Target, an EthD family reductase from bacteria: MATTVVLYDRPDDPEKFDEYYFRVHVPLAGRIPGLTRFVVSDGPVSTTGSTPYHLVAELAFDSAEAMRAGMSSPEGIAATEDVANFAQGVTILTFDERVIQRPTDQSRTE
Starting design, a nanobody numbered sequentially along the chain shown: DVQLQESGGGLVQAGGSLRLSCAASGSLSGGLSVGWWRQAPGKEREFVARIGLFGGKELADSVKGRFTISIDSAENTLALQMNRLKPEDTAVYYCFAQLIKKYWGQGTQVTVSS

Predicted complex (target, then binder):
């Protein structure tokens, strides 16, 4: 599995950010082919670092290849270009997932 | 901030080829959508080609099959290979990069004589 995490910096006008983000941006990003999960932070984002973040989004795919294909599609390009319409700063993190088997999860998979 | 500088423009006969280059002060791989726009005299600036954040390539219909866009990661340069040039391709060509802020180069003149 592969995941893109988007960290949005605190904007000058958080209410305007949210109105556009949920009305316009979310539907655009939801069209990205191969998305298996699309999650957005609910309420304030807490951080131990010095940089305040306003909103965090997670977009998951079945593989790094699926993520590249989806994000490289016309829909993916449209979604990433739309960020300039509402955000004042963004950090994008991408990574492959390594699933860590928990002792409790193993006892439940029998 | 990203600084962009185009090179490789010039005068060429119709049917000829040119390769434009754009040097950048920041990495062109990961985190930027990069591309080329052009502006002919008396016309609006128009899209030519781009590479999106994750490597997807798009070209304007008027240049598909003739132009190729690429990034040389070792040289940190964006390139536009222009083949089978037509007089209609005459324009100032601008390098472009965007994440949040838009960054433009100064432009390089391409002139195609008939």
């Amino acid at each position: 599995m592969a995941t893109t995490v988007v960290l949005y910096d605190r904007p000058d006008d958080p209410e305007k950010f949210d109105e556009y983000y949920f009305r316009v941006h979310v539907p655009l990003a939801g069209r990205i082919p191969g998305l298996t999960r699309f999650v957005v932070s609910d309420g304030p984002v807490s951080t131990t670092g010095s940089t305040p973040y306003h909103l965090v989004a997670e977009l998951a795919f079945d593989s790094a290849e699926a993520m590249r294909a989806g994000m490289s599609s016309p829909e993916g390009i449209a979604a990433t270009e739309d960020v300039a319409n509402f955000a004042q700063g963004v950090t994008i993190l991408t990574f492959d997932e390594r699933v860590i088997q928990r002792p409790t999860d193993q006892s439940r998979t029998e | 901030d990203v600084q962009l500088q185009e090179s490789g423009g010039g005068l060429v006969q119709a049917g000829g080829s040119l390769r434009l280059s754009c040097a950048a002060s920041g990495s062109l791989s990961g985190g930027l959508s990069v591309g080329w726009w052009r502006q002919a005299p008396g016309k609006e600036r128009e899209f030519v080609a781009r590479i999106g954040l994750f490597g997807g390539k798009e070209l304007a219909d008027s240049v598909k099959g003739r132009f190729t866009i690429s990034i040389d990661s070792a040289e940190n340069t964006l390139a536009l290979q222009m083949n089978r040039l037509k007089p209609e391709d005459t324009a100032v060509y601008y390098c472009f990069a965007q994440l949040i802020k838009k960054y433009w180069g100064q432009g390089t003149q391409v002139t195609v004589s008939s």

No laboratory measurements stand behind what follows: the structures and the effects on binding are all computational predictions.

### Round 1: R50L + L99R

The first round joined two substitutions, R50L in CDR2 and L99R in CDR3, and the pair was predicted to impair binding relative to the starting design, which stayed the reference. One change removed a positive charge and the other introduced one in a different loop. Neither the starting design nor the variant gave a dependable model of the complex, so no contact of Arg50, Leu99 or their replacements could be trusted. The contacts therefore offer no explanation, and the two effects cannot be separated.

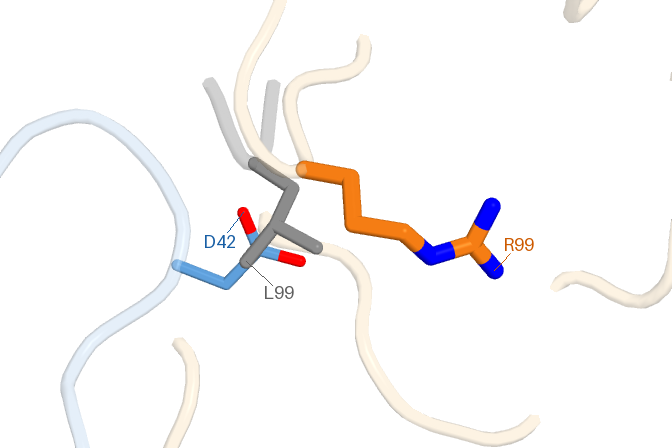
Close-up of R50L + L99R showing L99R, with the old side chain in gray, the new one in orange and target residue Asp42 in blue; the old binder is laid onto the new pose. Dashes in these pictures mark polar contacts in a single prediction; a bond that most other predictions lack is treated as absent in the text.

### Round 2: L99I

L99I, tested alone in CDR3, was predicted to impair binding, and the starting design remained the reference. Leucine and isoleucine are both apolar and equal in size, differing only in where the side chain branches. With no trustworthy placement of the binder before or after the change, the result could not be traced to any contact on the target.

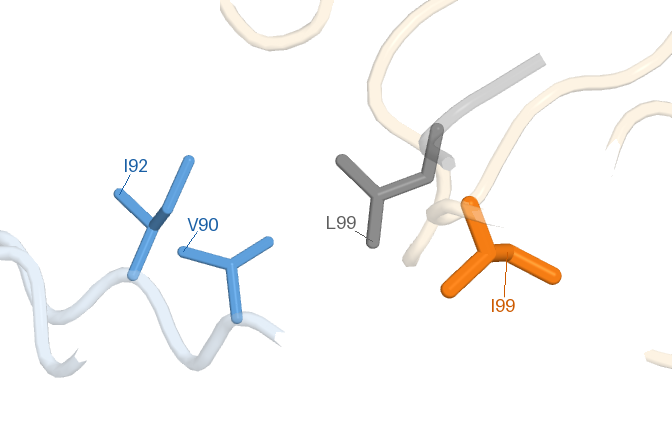
Close-up of L99I, with target residues Val90 and Ile92 drawn.

### Round 3: F54L + G56D

This round combined F54L and G56D, both in CDR2, and binding was predicted to be impaired. The reference did not change. F54L gave up an aromatic ring for a smaller apolar side chain, while G56D put a negative charge where there had been no side chain at all. Either could matter, but the interface was still not modelled reliably, and the pairing hides which substitution was responsible.

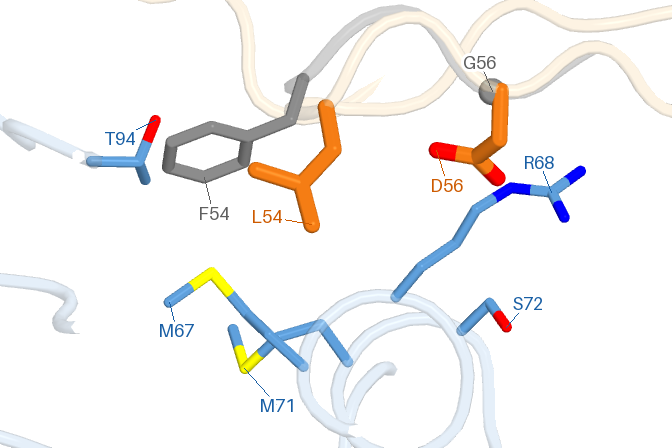
Close-up of F54L + G56D, with target residues Met67, Arg68, Met71, Ser72 and Thr94 drawn; the old binder is laid onto the new pose.

### Round 4: R50S

R50S, a single substitution in CDR2, was also predicted to impair binding, leaving the starting design as the reference. It exchanged a long, positively charged side chain for a short polar one. Loss of charge or reach may have contributed, but without a reliable pose on either side of the comparison, that remains a guess.

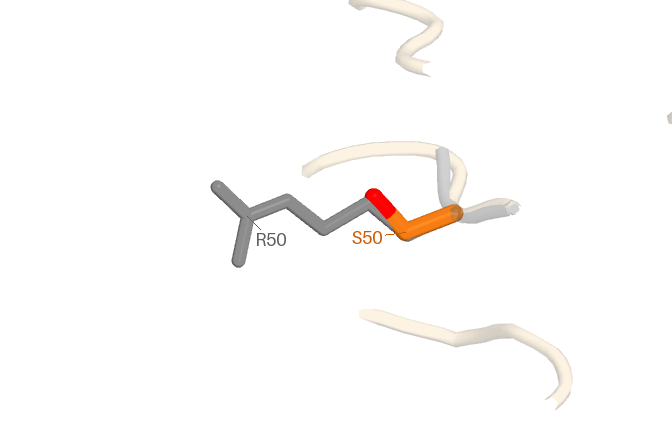
Close-up of R50S, with no target residue near enough to be drawn; the old binder is laid onto the new pose.

### Round 5: G30S

G30S, in CDR1, was predicted to improve binding, and it became the new reference. The binder could now be placed on the target with some confidence, although Ser30 itself made no lasting contact there. Any benefit was therefore probably indirect. Serine generally leaves a loop less flexible than glycine does, which is one possible reason, but the contacts do not demonstrate it.

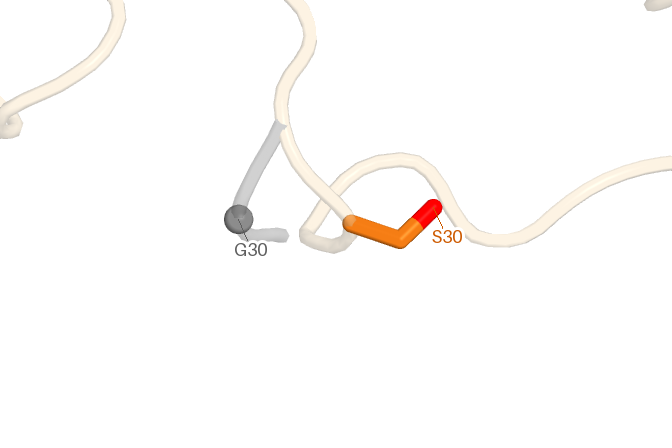
Close-up of G30S, with no target residue near enough to be drawn; the old binder is laid onto the new pose.

### Round 6: G56A

G56A, alone in CDR2, was predicted to impair binding strongly, so the G30S design stayed the reference. In that design Gly56 only grazed Ser72 and Ile77 on the target. With alanine the model no longer settled on a dependable position, and even those marginal contacts could not be confirmed. Adding one methyl group is a small change, and the contacts do not account for so large a drop.

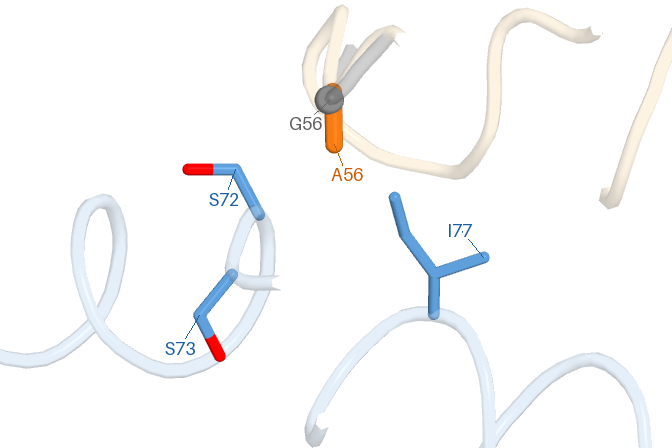
Close-up of G56A, with target residues Ser72, Ser73 and Ile77 drawn; the variant is laid onto the earlier design's pose.

### Round 7: G31M + G52Y + G56A

Three substitutions were made together, G31M in CDR1 with G52Y and G56A in CDR2, and the set was predicted to improve binding. All three were carried into the new reference. Gly52 had made no steady contact; Tyr52 lay against Ile77 and Glu81 of the target and hydrogen-bonded to Glu81. Ala56 now rested on Ser72, whereas Met31 touched nothing consistently.

The surroundings shifted too. The binder's Leu32 gained contact with Thr80, and Phe54 exchanged Thr80 for Met67. Ser33 lost a hydrogen bond to Glu81, and Arg50 lost its packing against the same residue. Tyrosine can offer both an aromatic face and a polar hydroxyl, which plausibly suits a site where Ile77 lies near Glu81. Still, the gain belongs to the set. G56A had failed by itself in the previous reference, so its effect appears to depend on context.

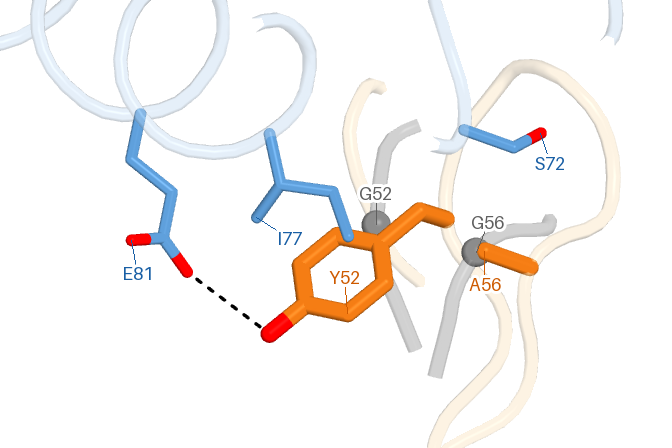
Close-up of G31M + G52Y + G56A showing G52Y and G56A, with target residues Ser72, Ile77 and Glu81 drawn.

### Round 8: L32F + K57I

L32F in CDR1 and K57I in CDR2 were predicted to improve binding as a pair, and both entered the reference. Leu32 had met only Thr80 on the target. Phe32 reached Thr80, Val83, Val90 and Ile92, a patch that is largely apolar. Position 57 made no steady contact either as lysine or as isoleucine.

Elsewhere, Phe54 gained contact with Thr94, while Tyr52 no longer packed against Glu81. The broader apolar contact of Phe32 is a reasonable explanation for the gain, though a contribution from K57I cannot be excluded.

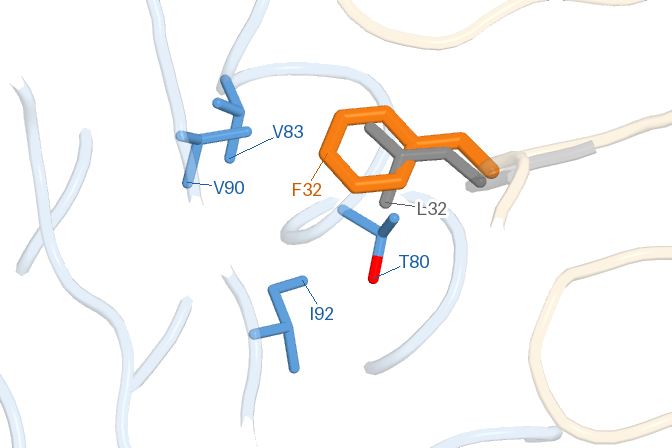
Close-up of L32F + K57I showing L32F, with target residues Thr80, Val83, Val90 and Ile92 drawn.

### Round 9: L99Y

L99Y, a single CDR3 substitution, was predicted to improve binding and was kept in the reference. Leu99 had already packed against the target's Val90. Tyr99 retained that contact, and its side chain added a hydrogen bond to the backbone of Val90.

The change had costs: Phe32 lost contact with Ile92, and Ile100 lost its contacts with Val83 and Val90. That the prediction still rose suggests that combining an aromatic ring with a polar group at position 99 outweighed those losses.

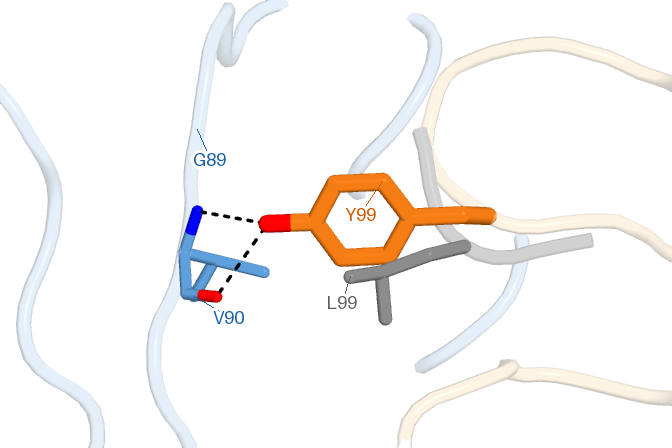
Close-up of L99Y, with target residues Gly89 and Val90 drawn.

### Round 10: F54R

F54R, in CDR2, was predicted to impair binding strongly, and the reference stayed as it was. There, Phe54 sat against Met71 and Thr94 of the target. The arginine variant gave no trustworthy pose, so its contacts are unknown. A likely reason is that a charged side chain is a poor substitute for an aromatic one beside Met71, and the target's own positively charged Arg68 is nearby.

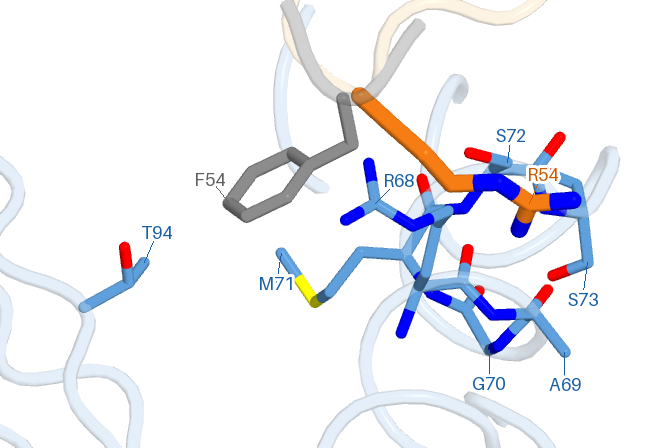
Close-up of F54R, with Arg68, Met71, Ser72, Thr94 and neighboring target residues drawn; the variant is laid onto the earlier design's pose.

### Round 11: Y52F + A56V

Y52F and A56V, both in CDR2, were together predicted to impair binding strongly. The reference was retained. On paper the contacts looked fuller: Phe52 touched Ser72, Ile77 and Thr80, where Tyr52 had packed only against Ile77, and Val56 kept the contact with Ser72 made by Ala56. Phe32 also regained Ile92, Phe54 reached Arg68, and Ile100 met Ala84.

These contacts do not explain the outcome. Y52F removed a hydroxyl and A56V added bulk, but the round cannot say which mattered. It does show that more contacts need not mean stronger predicted binding.

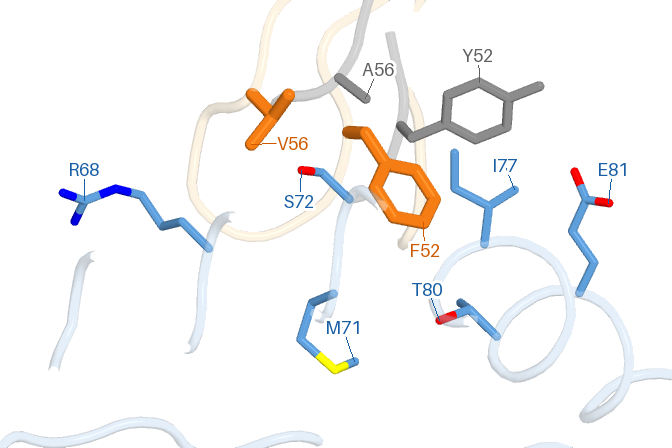
Close-up of Y52F + A56V, with target residues Arg68, Met71, Ser72, Ile77, Thr80 and Glu81 drawn.

### Round 12: Y52K

Y52K, tested alone, was predicted to impair binding strongly and was not carried forward. Tyr52 had packed against Ile77 of the target, and no dependable contact could be assigned to Lys52. Glu81 lies close by, so a positive charge might have seemed attractive there. The prediction suggests that it did not make up for losing the aromatic ring beside Ile77.

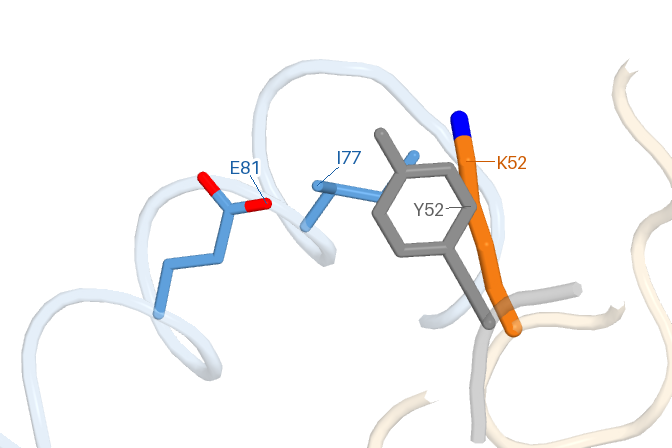
Close-up of Y52K, with target residues Ile77 and Glu81 drawn.

### Round 13: F32K + Y52H + F54N

F32K in CDR1, combined with Y52H and F54N in CDR2, was predicted to impair binding strongly, and the reference held. The replaced side chains had covered much of the interface: Phe32 on Thr80, Val83 and Val90, Tyr52 on Ile77, and Phe54 on Met71 and Thr94. None of the replacements could be placed reliably. Exchanging three aromatic residues for more polar ones probably weakened the apolar contact, but the share of each substitution is unknown.

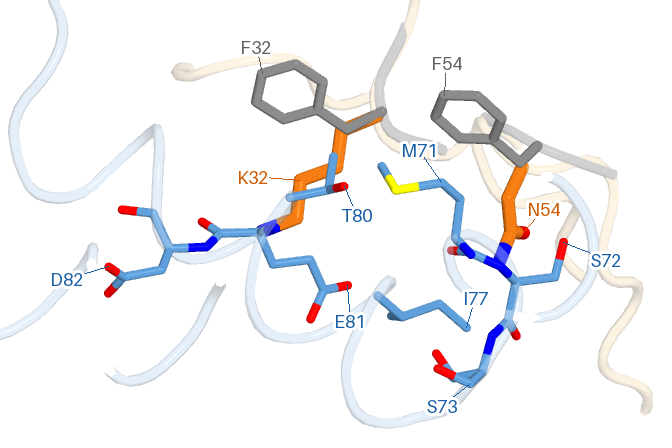
Close-up of F32K + Y52H + F54N showing F32K and F54N, with Met71, Ser72, Ile77, Thr80, Glu81 and neighboring target residues drawn; the variant is laid onto the earlier design's pose.

### Round 14: F32W

F32W, a single CDR1 substitution, was predicted to impair binding strongly, so Phe32 remained in the reference. Trp32 kept the contacts with Thr80 and Val83 but lost Val90, touching Glu81 and Ala84 instead. Ile100 in CDR3 moved as well, gaining Gly89 and Val90 and losing Ala87.

Tryptophan is larger than phenylalanine, and its bulk may have disturbed a close fit. The contacts were rearranged rather than abolished, however, so they only partly account for the size of the fall.

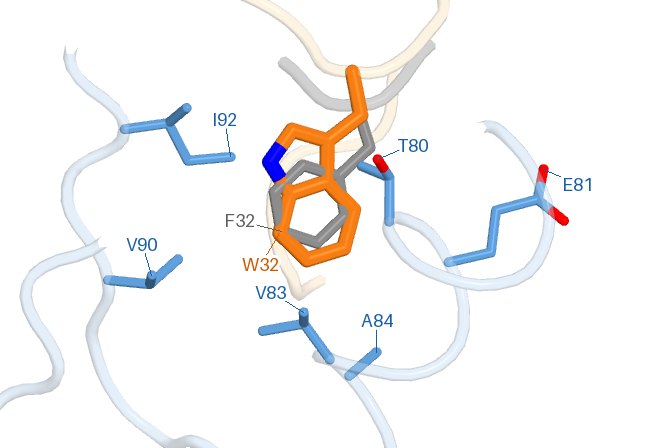
Close-up of F32W, with target residues Thr80, Glu81, Val83, Ala84, Val90 and Ile92 drawn.

### Round 15: F32Y + Y99F

F32Y in CDR1 and Y99F in CDR3 were predicted to impair binding strongly as a pair, and neither was kept. Tyr32 held on to Thr80 and Val83 but lost the target's Val90. Phe99 still packed against Val90 and added Ile92, but it could not make the side-chain hydrogen bond that Tyr99 had formed with the backbone of Val90. The pair in effect moved a hydroxyl from position 99 to position 32. That may have left polarity where it was less useful, though the two effects were not tested separately.

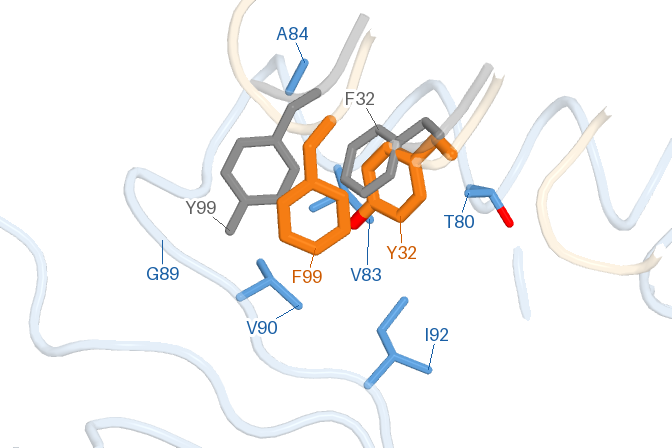
Close-up of F32Y + Y99F, with target residues Thr80, Val83, Ala84, Gly89, Val90 and Ile92 drawn.

### Round 16: F32M + F54Y + I100H

F32M, F54Y and I100H, spread over all three CDRs, were together predicted to impair binding strongly. The reference was unchanged. In it, Phe32 covered Thr80, Val83 and Val90, Phe54 covered Met71 and Thr94, and Ile100 lay on Ala87. The variant had no dependable pose, so no new contacts can be described. Loss of an aromatic ring at 32 and added polarity at 54 and 100 are all possible causes, and the round does not distinguish them.

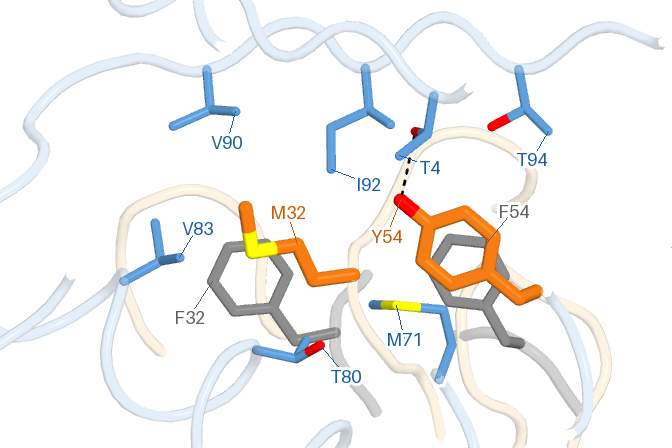
Close-up of F32M + F54Y + I100H showing F32M and F54Y, with target residues Thr4, Met71, Thr80, Val83, Val90, Ile92 and Thr94 drawn.

### Round 17: Y52I + L53G + Y99F

Y52I and L53G in CDR2, with Y99F in CDR3, were predicted to impair binding strongly, and the reference carried on. Tyr52 had packed against Ile77, Leu53 had made only marginal contact with Thr80 and Ile92, and Tyr99 had both packed against Val90 and hydrogen-bonded to its backbone. None of these contacts could be confirmed in the variant. The set removed two tyrosine hydroxyls, one aromatic ring and one apolar side chain, a combined loss that plausibly weakened the interface without identifying a single culprit.

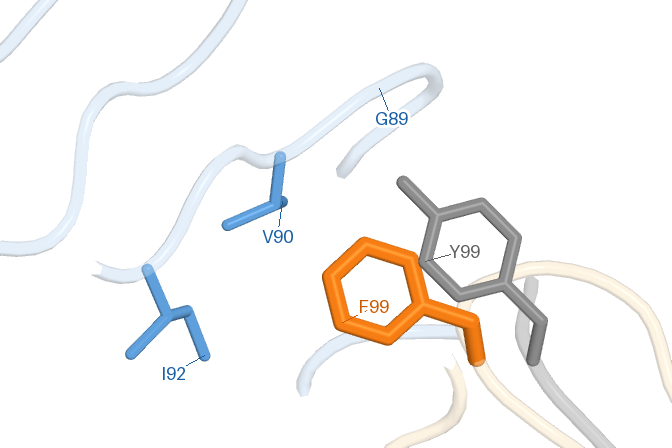
Close-up of Y52I + L53G + Y99F showing Y99F, with target residues Gly89, Val90 and Ile92 drawn.

### Round 18: Y52W + F54Y

Y52W and F54Y, both in CDR2, were predicted to impair binding, though less severely than the substitutions of the preceding round. The reference was kept. Trp52 stayed on Ile77 and also packed against Glu81. Tyr54 kept Met71 and gained a hydrogen bond to Thr4 of the target, but lost Thr94. The added contacts did not bring a better prediction, and nothing in them clearly explains why. Both replacements were aromatic, which may be why the pose survived.

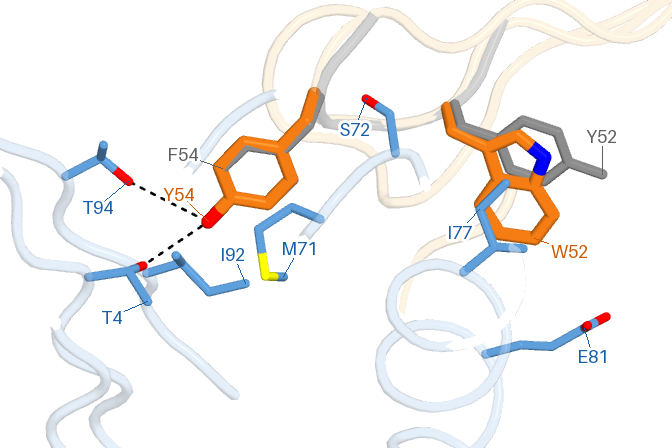
Close-up of Y52W + F54Y, with target residues Thr4, Met71, Ser72, Ile77, Glu81, Ile92 and Thr94 drawn.

### Final design

The best design was the reference set in Round 9, carrying G30S + G31M + L32F + G52Y + G56A + K57I + L99Y. It was predicted to bind far better than the starting design, with a confidently modelled interface.

Final design: DVQLQESGGGLVQAGGSLRLSCAASGSLSSMFSVGWWRQAPGKEREFVARIYLFGAIELADSVKGRFTISIDSAENTLALQMNRLKPEDTAVYYCFAQYIKKYWGQGTQVTVSS

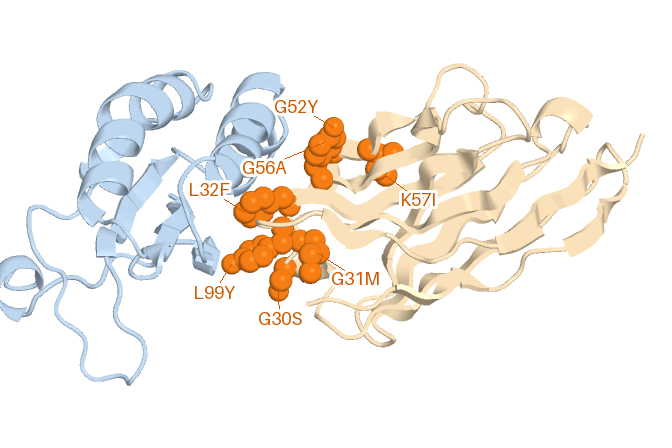
The whole final complex, with the target in pale blue, the binder in pale orange and the side chains that differ from the starting design as orange spheres.

### What this target wants from a binder

The predictions favored an apolar, largely aromatic surface spanning all three CDRs, with polar groups in a few particular places. At position 32, phenylalanine suited the patch formed by Thr80, Val83 and Val90. Tryptophan alone was much worse there, and lysine, tyrosine and methionine appeared only in combinations that failed.

Position 52 favored tyrosine, set against Ile77. Lysine alone was strongly disfavored. Phenylalanine, histidine, isoleucine and tryptophan also lost, but always alongside other changes. Position 54 favored phenylalanine against Met71 and Thr94. Arginine alone was strongly disfavored, while leucine, asparagine and tyrosine were never tested separately.

At position 99, tyrosine was favored for its contact with Val90 and its hydrogen bond to that residue's backbone. Isoleucine was worse in the starting design, and phenylalanine and arginine failed only in company. Alanine at 56 rested on Ser72 and worked with Met31 and Tyr52, but not in the earlier G30S design. Isoleucine at 100 covered Ala87, and its one replacement, histidine, came in a losing set.

Ser30, Met31 and Ile57 made no steady contact, so their value, if any, is probably indirect. The predictions advise against placing charge at positions 52 and 54 and against enlarging the side chain at 32. They also caution against judging a substitution by its contacts alone, since several variants gained contacts and were still predicted to bind less well.